Our target is a bacterial Pleckstrin homology domain-containing protein from Flavobacterium: MFAVFIAIVTMFYFSLQDNQIEINDNIVKIKGNYGINLKTSEIKSIELVNELPKISIKTNGFALQTIKKGKFKTKNGENVKLFINSIKQPIIYITTNNNEKIYYSSKEKSNEEIFDQLKNEMKK

We start from this nanobody: EVKLVESGGGLVQPGGSLRLSCAASGSTVRLKNMGWYRQTPGKQRDLVADINTSGTTKYGDSVKGRFTISRDNTKNTVYLQMNSLKPEDTAVYYCYGDYGNTRLYWGQGTQVTVSS

Predicted starting complex, target first:
Amino acid sequence: MFAVFIAIVTMFYFSLQDNQIEINDNIVKIKGNYGINLKTSEIKSIELVNELPKISIKTNGFALQTIKKGKFKTKNGENVKLFINSIKQPIIYITTNNNEKIYYSSKEKSNEEIFDQLKNEMKK
Amino acid sequence: EVKLVESGGGLVQPGGSLRLSCAASGSTVRLKNMGWYRQTPGKQRDLVADINTSGTTKYGDSVKGRFTISRDNTKNTVYLQMNSLKPEDTAVYYCYGDYGNTRLYWGQGTQVTVSS
């Protein structure tokens, strides 16, 4: 009984960890489950936005209350990749040359500072 | 959604000239900085030229004196006049636009080839 409870609590705690983001050497790496690597050359645009699109279903991901990670489909039928770790605004919105749509927010770090770091890396 | 469309690339002989254009569409937002980067295969993008809304310019060292950037703020369009072209200028030229601290956009690129 206690061992199963501890394992569940541990998995839950681990699933709630902030996605670390590494931005260097023309690479944007979002770590953790469902994580991705992007070359800055693949990025078409970056924006700070204040809200997510409405989500209809989780196609391959984790969702608990405000935390959403992985692949989702919007109400408009668009495929999106989410790395949402809190309700904090703003949210970093990235599109790629292949029309992938990615939303990222950190719960522990300033999303504005991460955005500035990303912008500077894209200009190297 | 803002979209950047480059035009004016192509094949030119050494010593020749080309004029690149890049138009921003899809938003009423005036981009603060617009400009050009270039990339050869296997290398990072290099700054070619940047211009802000006040007309302040910045150039990469290898193109200074040969390339001139200008912009038409009413059309949200940036131009790159490339003179005295060299084989080393061969690259894909990417237009970009920057709206303050909140948005950065890239075009799809246009090929410039300088070859005899």
């Amino acid at each position: 009984m206690f061992a199963v409870f501890i394992a569940i609590v541990t998995m839950f705690y681990f699933s709630l960890q902030d996605n670390q983001i590494e931005i260097n050497d023309n690479i944007v790496k979002i770590k953790g489950n469902y994580g991705i690597n992007l070359k800055t050359s693949e990025i078409k645009s970056i924006e700070l936005v204040n809200e997510l699109p409405k989500i209809s279903i989780k196609t391959n991901g984790f969702a608990l209350q405000t935390i959403k990670k992985g692949k989702f489909k919007t109400k408009n039928g668009e495929n999106v990749k989410l790395f949402i770790n809190s309700i904090k605004q703003p949210i970093i919105y990235i599109t790629t040359n292949n029309n992938e749509k990615i939303y990222y927010s950190s719960k522990e770090k300033s999303n504005e500072e991460i955005f500035d770091q990303l912008k500077n890396e894209m200009k190297k | 959604e803002v979209k950047l469309v480059e035009s004016g690339g192509g094949l030119v002989q050494p010593g020749g000239s080309l004029r690149l254009s890049c138009a921003a569409s899809g938003s009423t937002v005036r981009l603060k900085n617009m400009g050009w980067y270039r990339q050869t295969p296997g290398k990072q993008r290099d700054l070619v030229a940047d211009i802000n809304t006040s007309g302040t310019t910045k150039y990469g060292d290898s193109v200074k004196g040969r390339f001139t950037i200008s912009r038409d703020n009413t059309k949200n369009t940036v131009y790159l006049q490339m003179n005295s072209l060299k084989p080393e200028d061969t690259a894909v030229y990417y237009c970009y636009g920057d709206y303050g601290n909140t948005r950065l956009y890239w075009g799809q690129g246009t090929q410039v080839t300088v070859s005899s």

The site spans a target strand, K44 to L48, and a helix carrying F115, D116, K119, M122 and K123. The binder lays its CDR3 loop and adjoining framework along that strand, with T102, L104 and W106 making backbone hydrogen bonds to target L48, I46 and K44, respectively. Binder D98 pairs with the helix lysines.

Numbering runs sequentially along each chain, not by an antibody scheme. All structures and binding changes here are computed, not measured. We compare each variant with the incumbent, the best design so far, and carry substitutions forward only when they improve on it.

We begin with D98S, and predicted affinity falls far below that of the starting design. The aspartate forms salt bridges with target K119 and K123, whereas with serine the binder cannot be placed reliably. That suggests the negative charge helps anchor the loop.

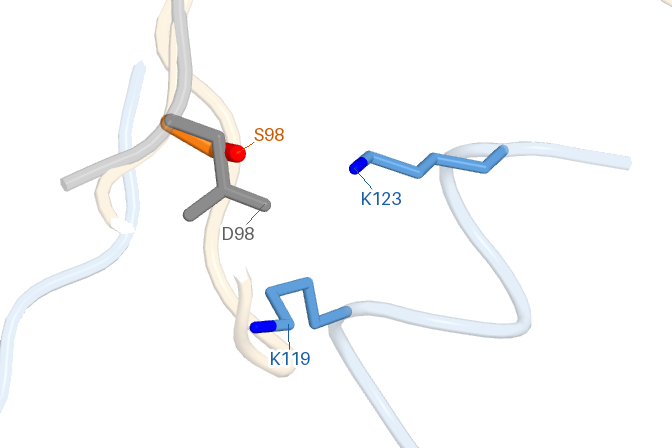
D98S is laid onto the earlier pose, with the old side chain gray, the new one orange, and target K119 and K123 blue. These views use one predicted model apiece and draw its polar contacts as dashes; some don't hold up in repeat predictions, and the text doesn't count them.

G100R+T102S is predicted to bind less strongly than the incumbent. Position 100 loses its backbone hydrogen bond to target K119, and arginine finds no lasting partner. Serine keeps the backbone bond to target L48 but, lacking threonine's methyl group, no longer rests against it. Either substitution could be responsible.

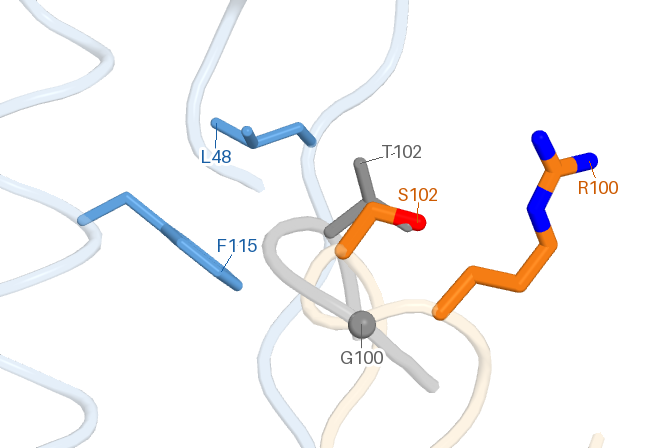
G100R+T102S is shown with target L48 and F115.

With G100D+N101H, we expect the interaction to be disfavoured. Aspartate makes no persistent contact, and the backbone bond to target K119 passes from position 100 to the histidine, where asparagine only grazed the target. Relocating that bond apparently does not offset the cost of the pair.

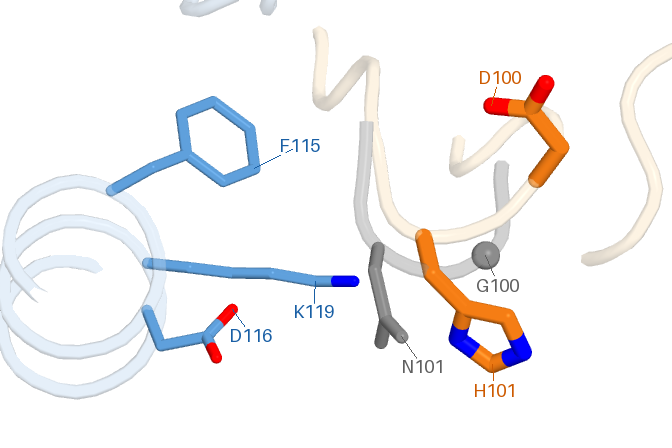
G100D+N101H is shown with target F115, D116 and K119.

The modelled interface for N101Y is likely worse than the incumbent's. Asparagine brushes target L48, F115, D116 and K119, while tyrosine leaves the binding arrangement uncertain. A large ring may be hard to accommodate here.

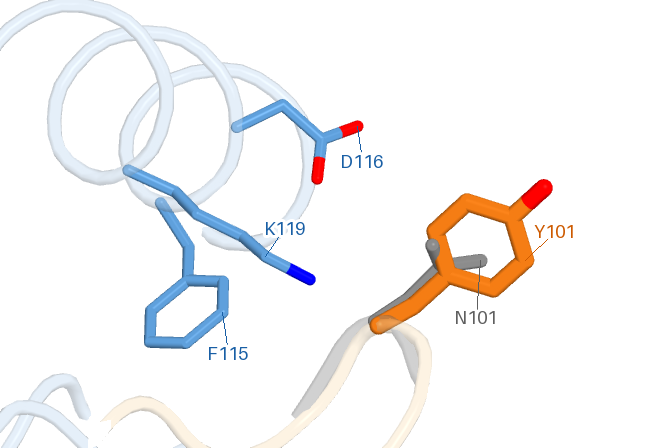
N101Y is shown with target F115, D116 and K119.

For G100Q, computed affinity improves, making it the incumbent. Glycine's backbone bond to target K119 disappears and glutamine holds no stable contact, so this position's contacts don't explain the gain. The loop may settle differently, since binder N101 now hydrogen-bonds to target K119, and binder D98 pairs with that lysine alone.

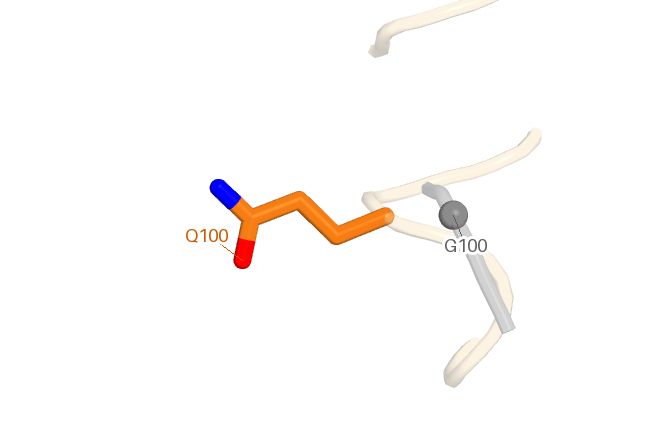
G100Q is shown with no target residue near enough to draw.

N101K is predicted to bind more weakly than this incumbent. Asparagine's hydrogen bond to target K119 gives way to glancing contact with target F115 and K119. Putting a positive charge beside that lysine plausibly adds to the cost.

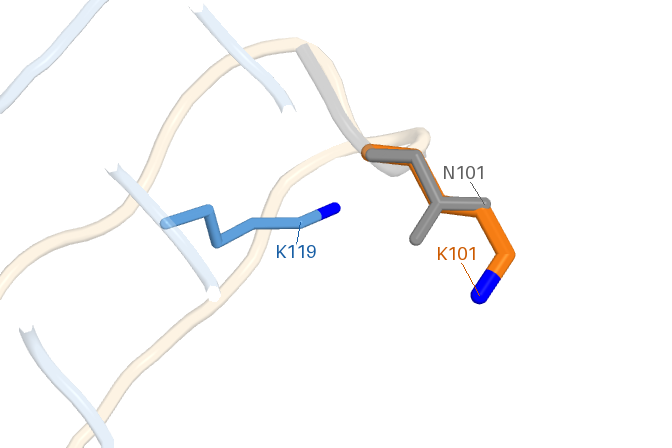
N101K is shown with target K119.

With L104F, the modelled interaction is favoured, and the substitution joins G100Q in the incumbent. Like leucine, phenylalanine keeps the backbone bond to target I46 and lies against target I46, K119 and M122. It also reaches target K123, which leucine no longer did after G100Q. The ring probably covers more of the nonpolar surface between strand and helix, including the lysines' hydrocarbon stems.

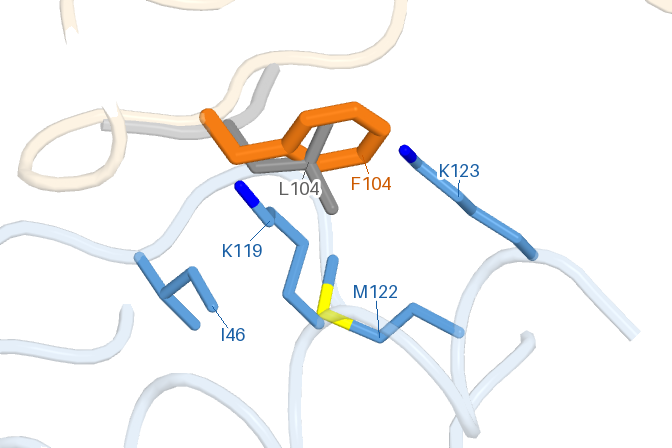
L104F is shown with target I46, K119, M122 and K123.

For D98E+N101P, the predicted interface is likely poorer than the incumbent's. Glutamate keeps the salt bridge to target K119 and adds one to target K123. But binder N101 by now hydrogen-bonds to target D116 and K119, and proline merely skims target L48 and F115. Losing those bonds, or stiffening the loop, may outweigh the extra charge pairing.

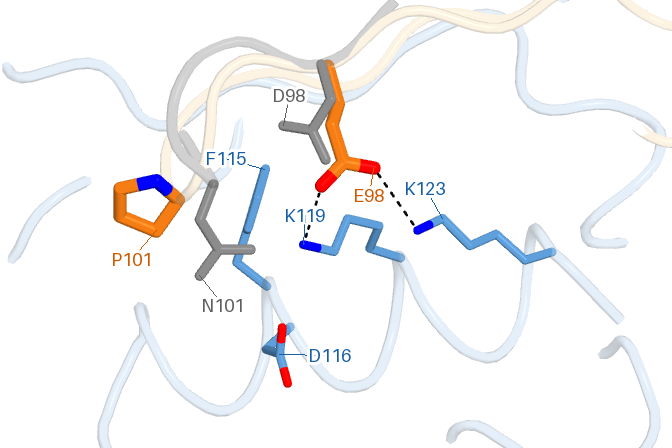
D98E+N101P is shown with target F115, D116, K119 and K123.

In silico, affinity declines with N101R+T102K. Arginine lies against target D116 and forms a salt bridge with it, replacing asparagine's hydrogen bonds to target D116 and K119. Lysine retains the backbone bond to target L48 but loses threonine's packing there. We cannot separate the effects, but a new salt bridge does not guarantee a gain.

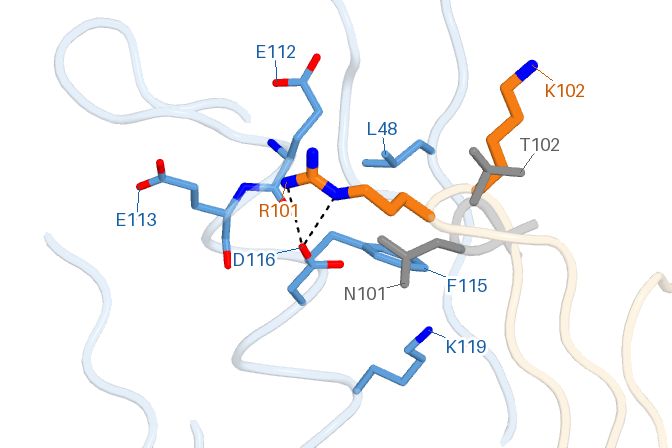
N101R+T102K is shown with target residues including L48, D116 and K119.

F104D is predicted to bind far less strongly than the incumbent. Aspartate keeps the backbone bond to target I46 and contact with target I46 and K119, but lets go of target M122 and K123. Binder Y105 also loses its hydrogen bond to target E47. New contacts from binder R45 and Y96 to the end of the target chain do not compensate, probably because a charge is costly in this nonpolar patch.

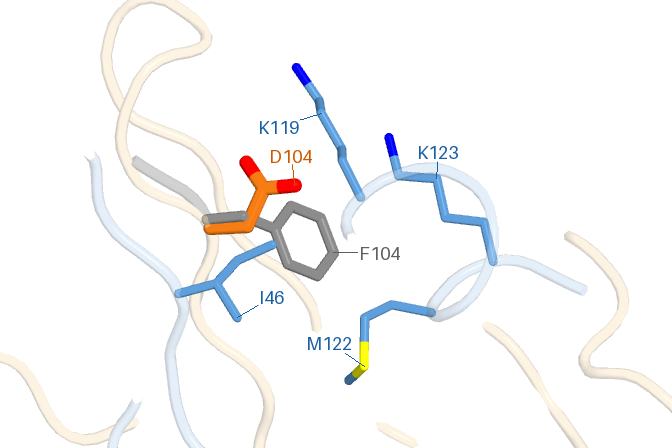
F104D is shown with target I46, K119, M122 and K123.

With T102V+R103Y, we expect a strongly disfavoured interaction. Valine preserves the backbone bond to target L48 but not the packing, and tyrosine rests against target E47 as arginine did. These small contact changes hardly explain so large a drop, though removing a hydroxyl and a positive charge may contribute.

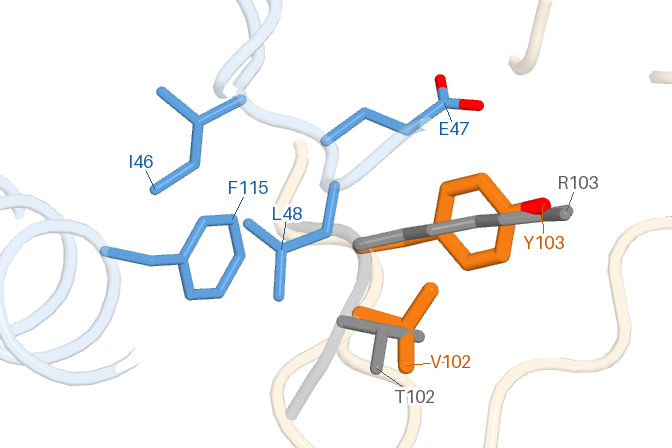
T102V+R103Y is shown with target I46, E47, L48 and F115.

The computed interface for R103H is about as good as the incumbent's, so arginine stays. Both residues lie against target E47. Since histidine is mostly neutral, a full positive charge seems dispensable here.

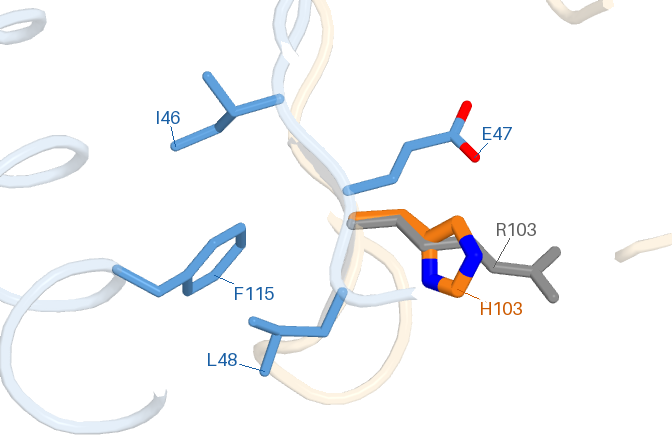
R103H is shown with target I46, E47, L48 and F115.

For R103W, predicted affinity drops sharply. Tryptophan maintains contact with target E47 and even adds a hydrogen bond to it, while binder framework residue R45 loses contact with target K124. Perhaps the bulky ring shifts how the nanobody sits.

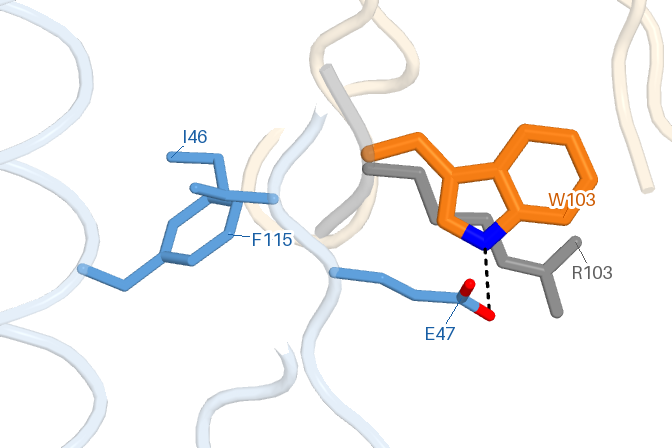
R103W is shown with target I46, E47 and F115.

D98N is modelled as binding far more weakly than the incumbent. Aspartate forms a salt bridge with target K119, whereas asparagine yields no dependable arrangement of the complex. Asparagine is nearly the same size but neutral, so together with D98S this points to charge as the requirement.

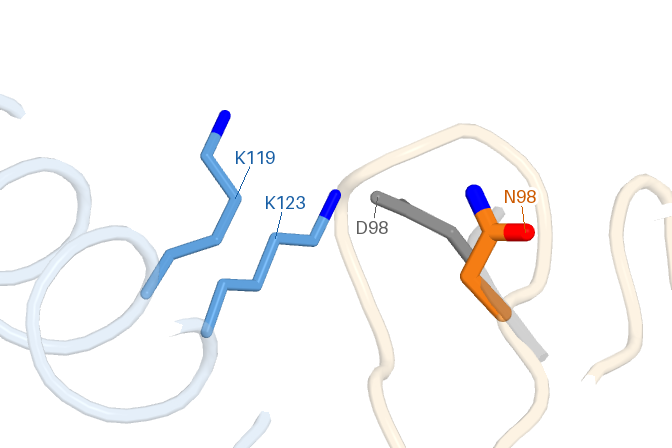
D98N is shown with target K119 and K123.

With N101P+F104L, the predicted interaction is heavily disfavoured. Proline trades the hydrogen bonds to target D116 and K119 for faint contact with target F115 and K119. Leucine keeps phenylalanine's partners, and binder D98 gains a salt bridge to target K123. Earlier variants suggest that both the lost bonds and the smaller side chain at 104 could contribute.

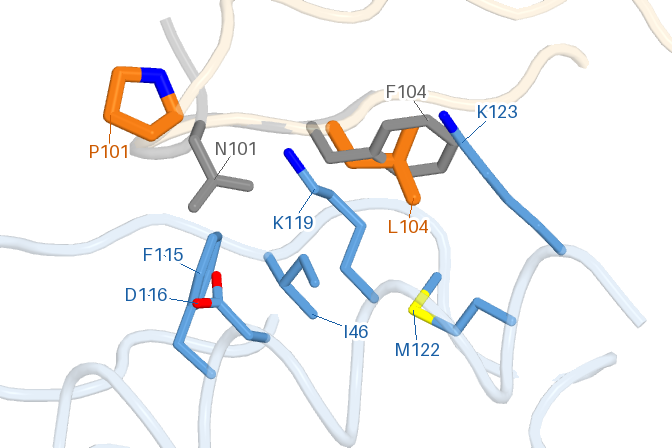
N101P+F104L is shown with target I46, F115, D116, K119, M122 and K123.

The modelled interface for Y105F is likely worse than the incumbent's. The ring still meets target S45, but its hydrogen bond and packing with target E47 are gone. Binder R103 picks up a salt bridge to that glutamate, apparently without making up the difference.

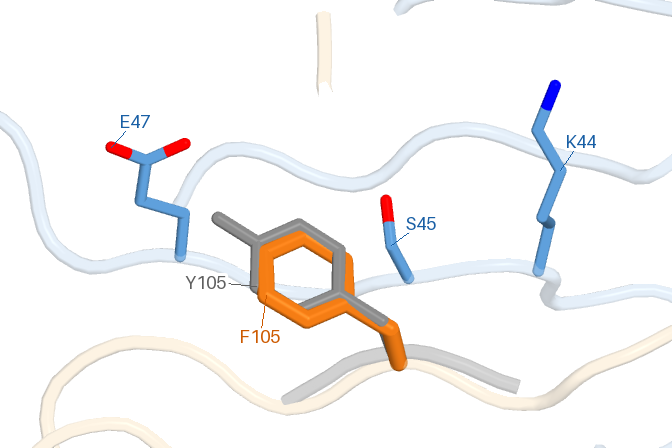
Y105F is shown with target K44, S45 and E47.

Computed affinity falls steeply with N101I. Isoleucine only grazes target L48, F115 and K119, and its side chain cannot replace the hydrogen bonds to target D116 and K119. Binder E1 also loses a salt bridge to target K44. A compact amide that both donates and accepts hydrogen bonds seems well suited to this spot between an acid and a lysine.

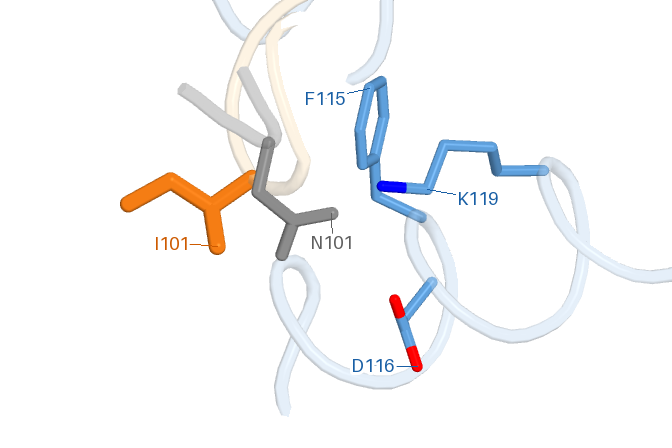
N101I is shown with target F115, D116 and K119.

R103K+Y105I is predicted to bind more strongly than the incumbent, and replaces it. Lysine keeps arginine's contact with target E47 and adds a salt bridge, while isoleucine gives up tyrosine's hold on that glutamate and stays against target S45. The gain comes despite the loss of binder E1's salt bridge to target K44, T102's packing with target L48, and F104's with target I46. Lysine may take over the glutamate as tyrosine leaves, but a similar handover does not rescue Y105F, so we can credit only the pair.

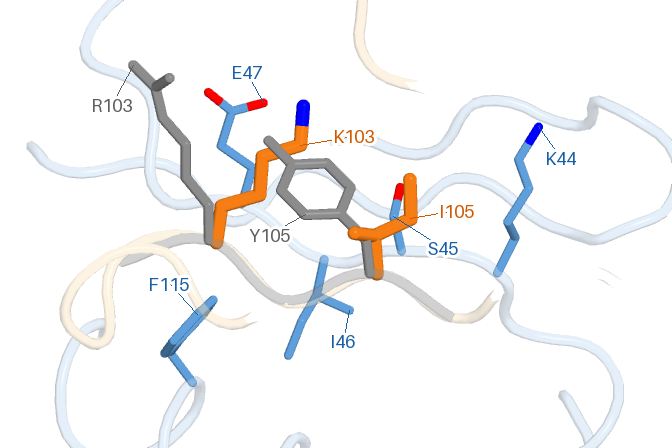
R103K+Y105I is shown with target K44, S45, I46, E47 and F115.

The best design overall is therefore G100Q+R103K+L104F+Y105I: EVKLVESGGGLVQPGGSLRLSCAASGSTVRLKNMGWYRQTPGKQRDLVADINTSGTTKYGDSVKGRFTISRDNTKNTVYLQMNSLKPEDTAVYYCYGDYQNTKFIWGQGTQVTVSS

It is predicted to bind far better than the starting nanobody, and its interface is modelled with confidence.

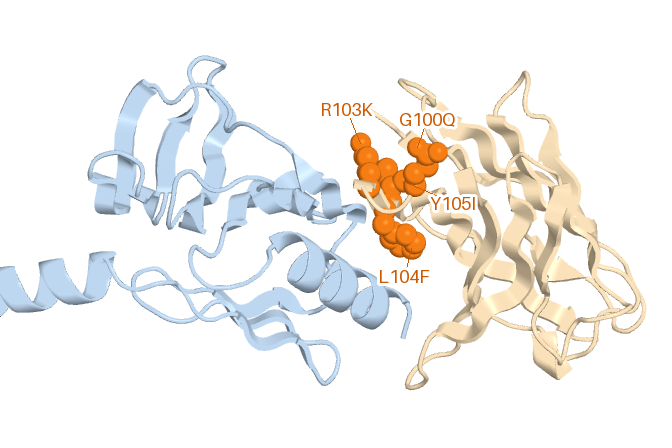
The final complex shows the target in pale blue, the binder in pale orange and the substituted side chains as orange spheres.

So what does this target want? The predictions favour a binder that pairs its backbone with the target strand through positions 102, 104 and 106, and holds the target helix with side chains. That means a negative charge at 98 for target K119, asparagine at 101 for target D116 and K119, and phenylalanine at 104 against target K119, M122 and K123. Framework residues Y37, Q44, R45 and W106 add packing around target M122 to K124.

The predictions also favour glutamine at 100, for reasons that remain unclear, and lysine at 103 facing target E47 together with isoleucine at 105 against target S45. Threonine stays at 102, though it is never varied alone. They argue against neutralising 98, replacing the asparagine at 101, putting a bulky aromatic at 103 or placing an acid at 104.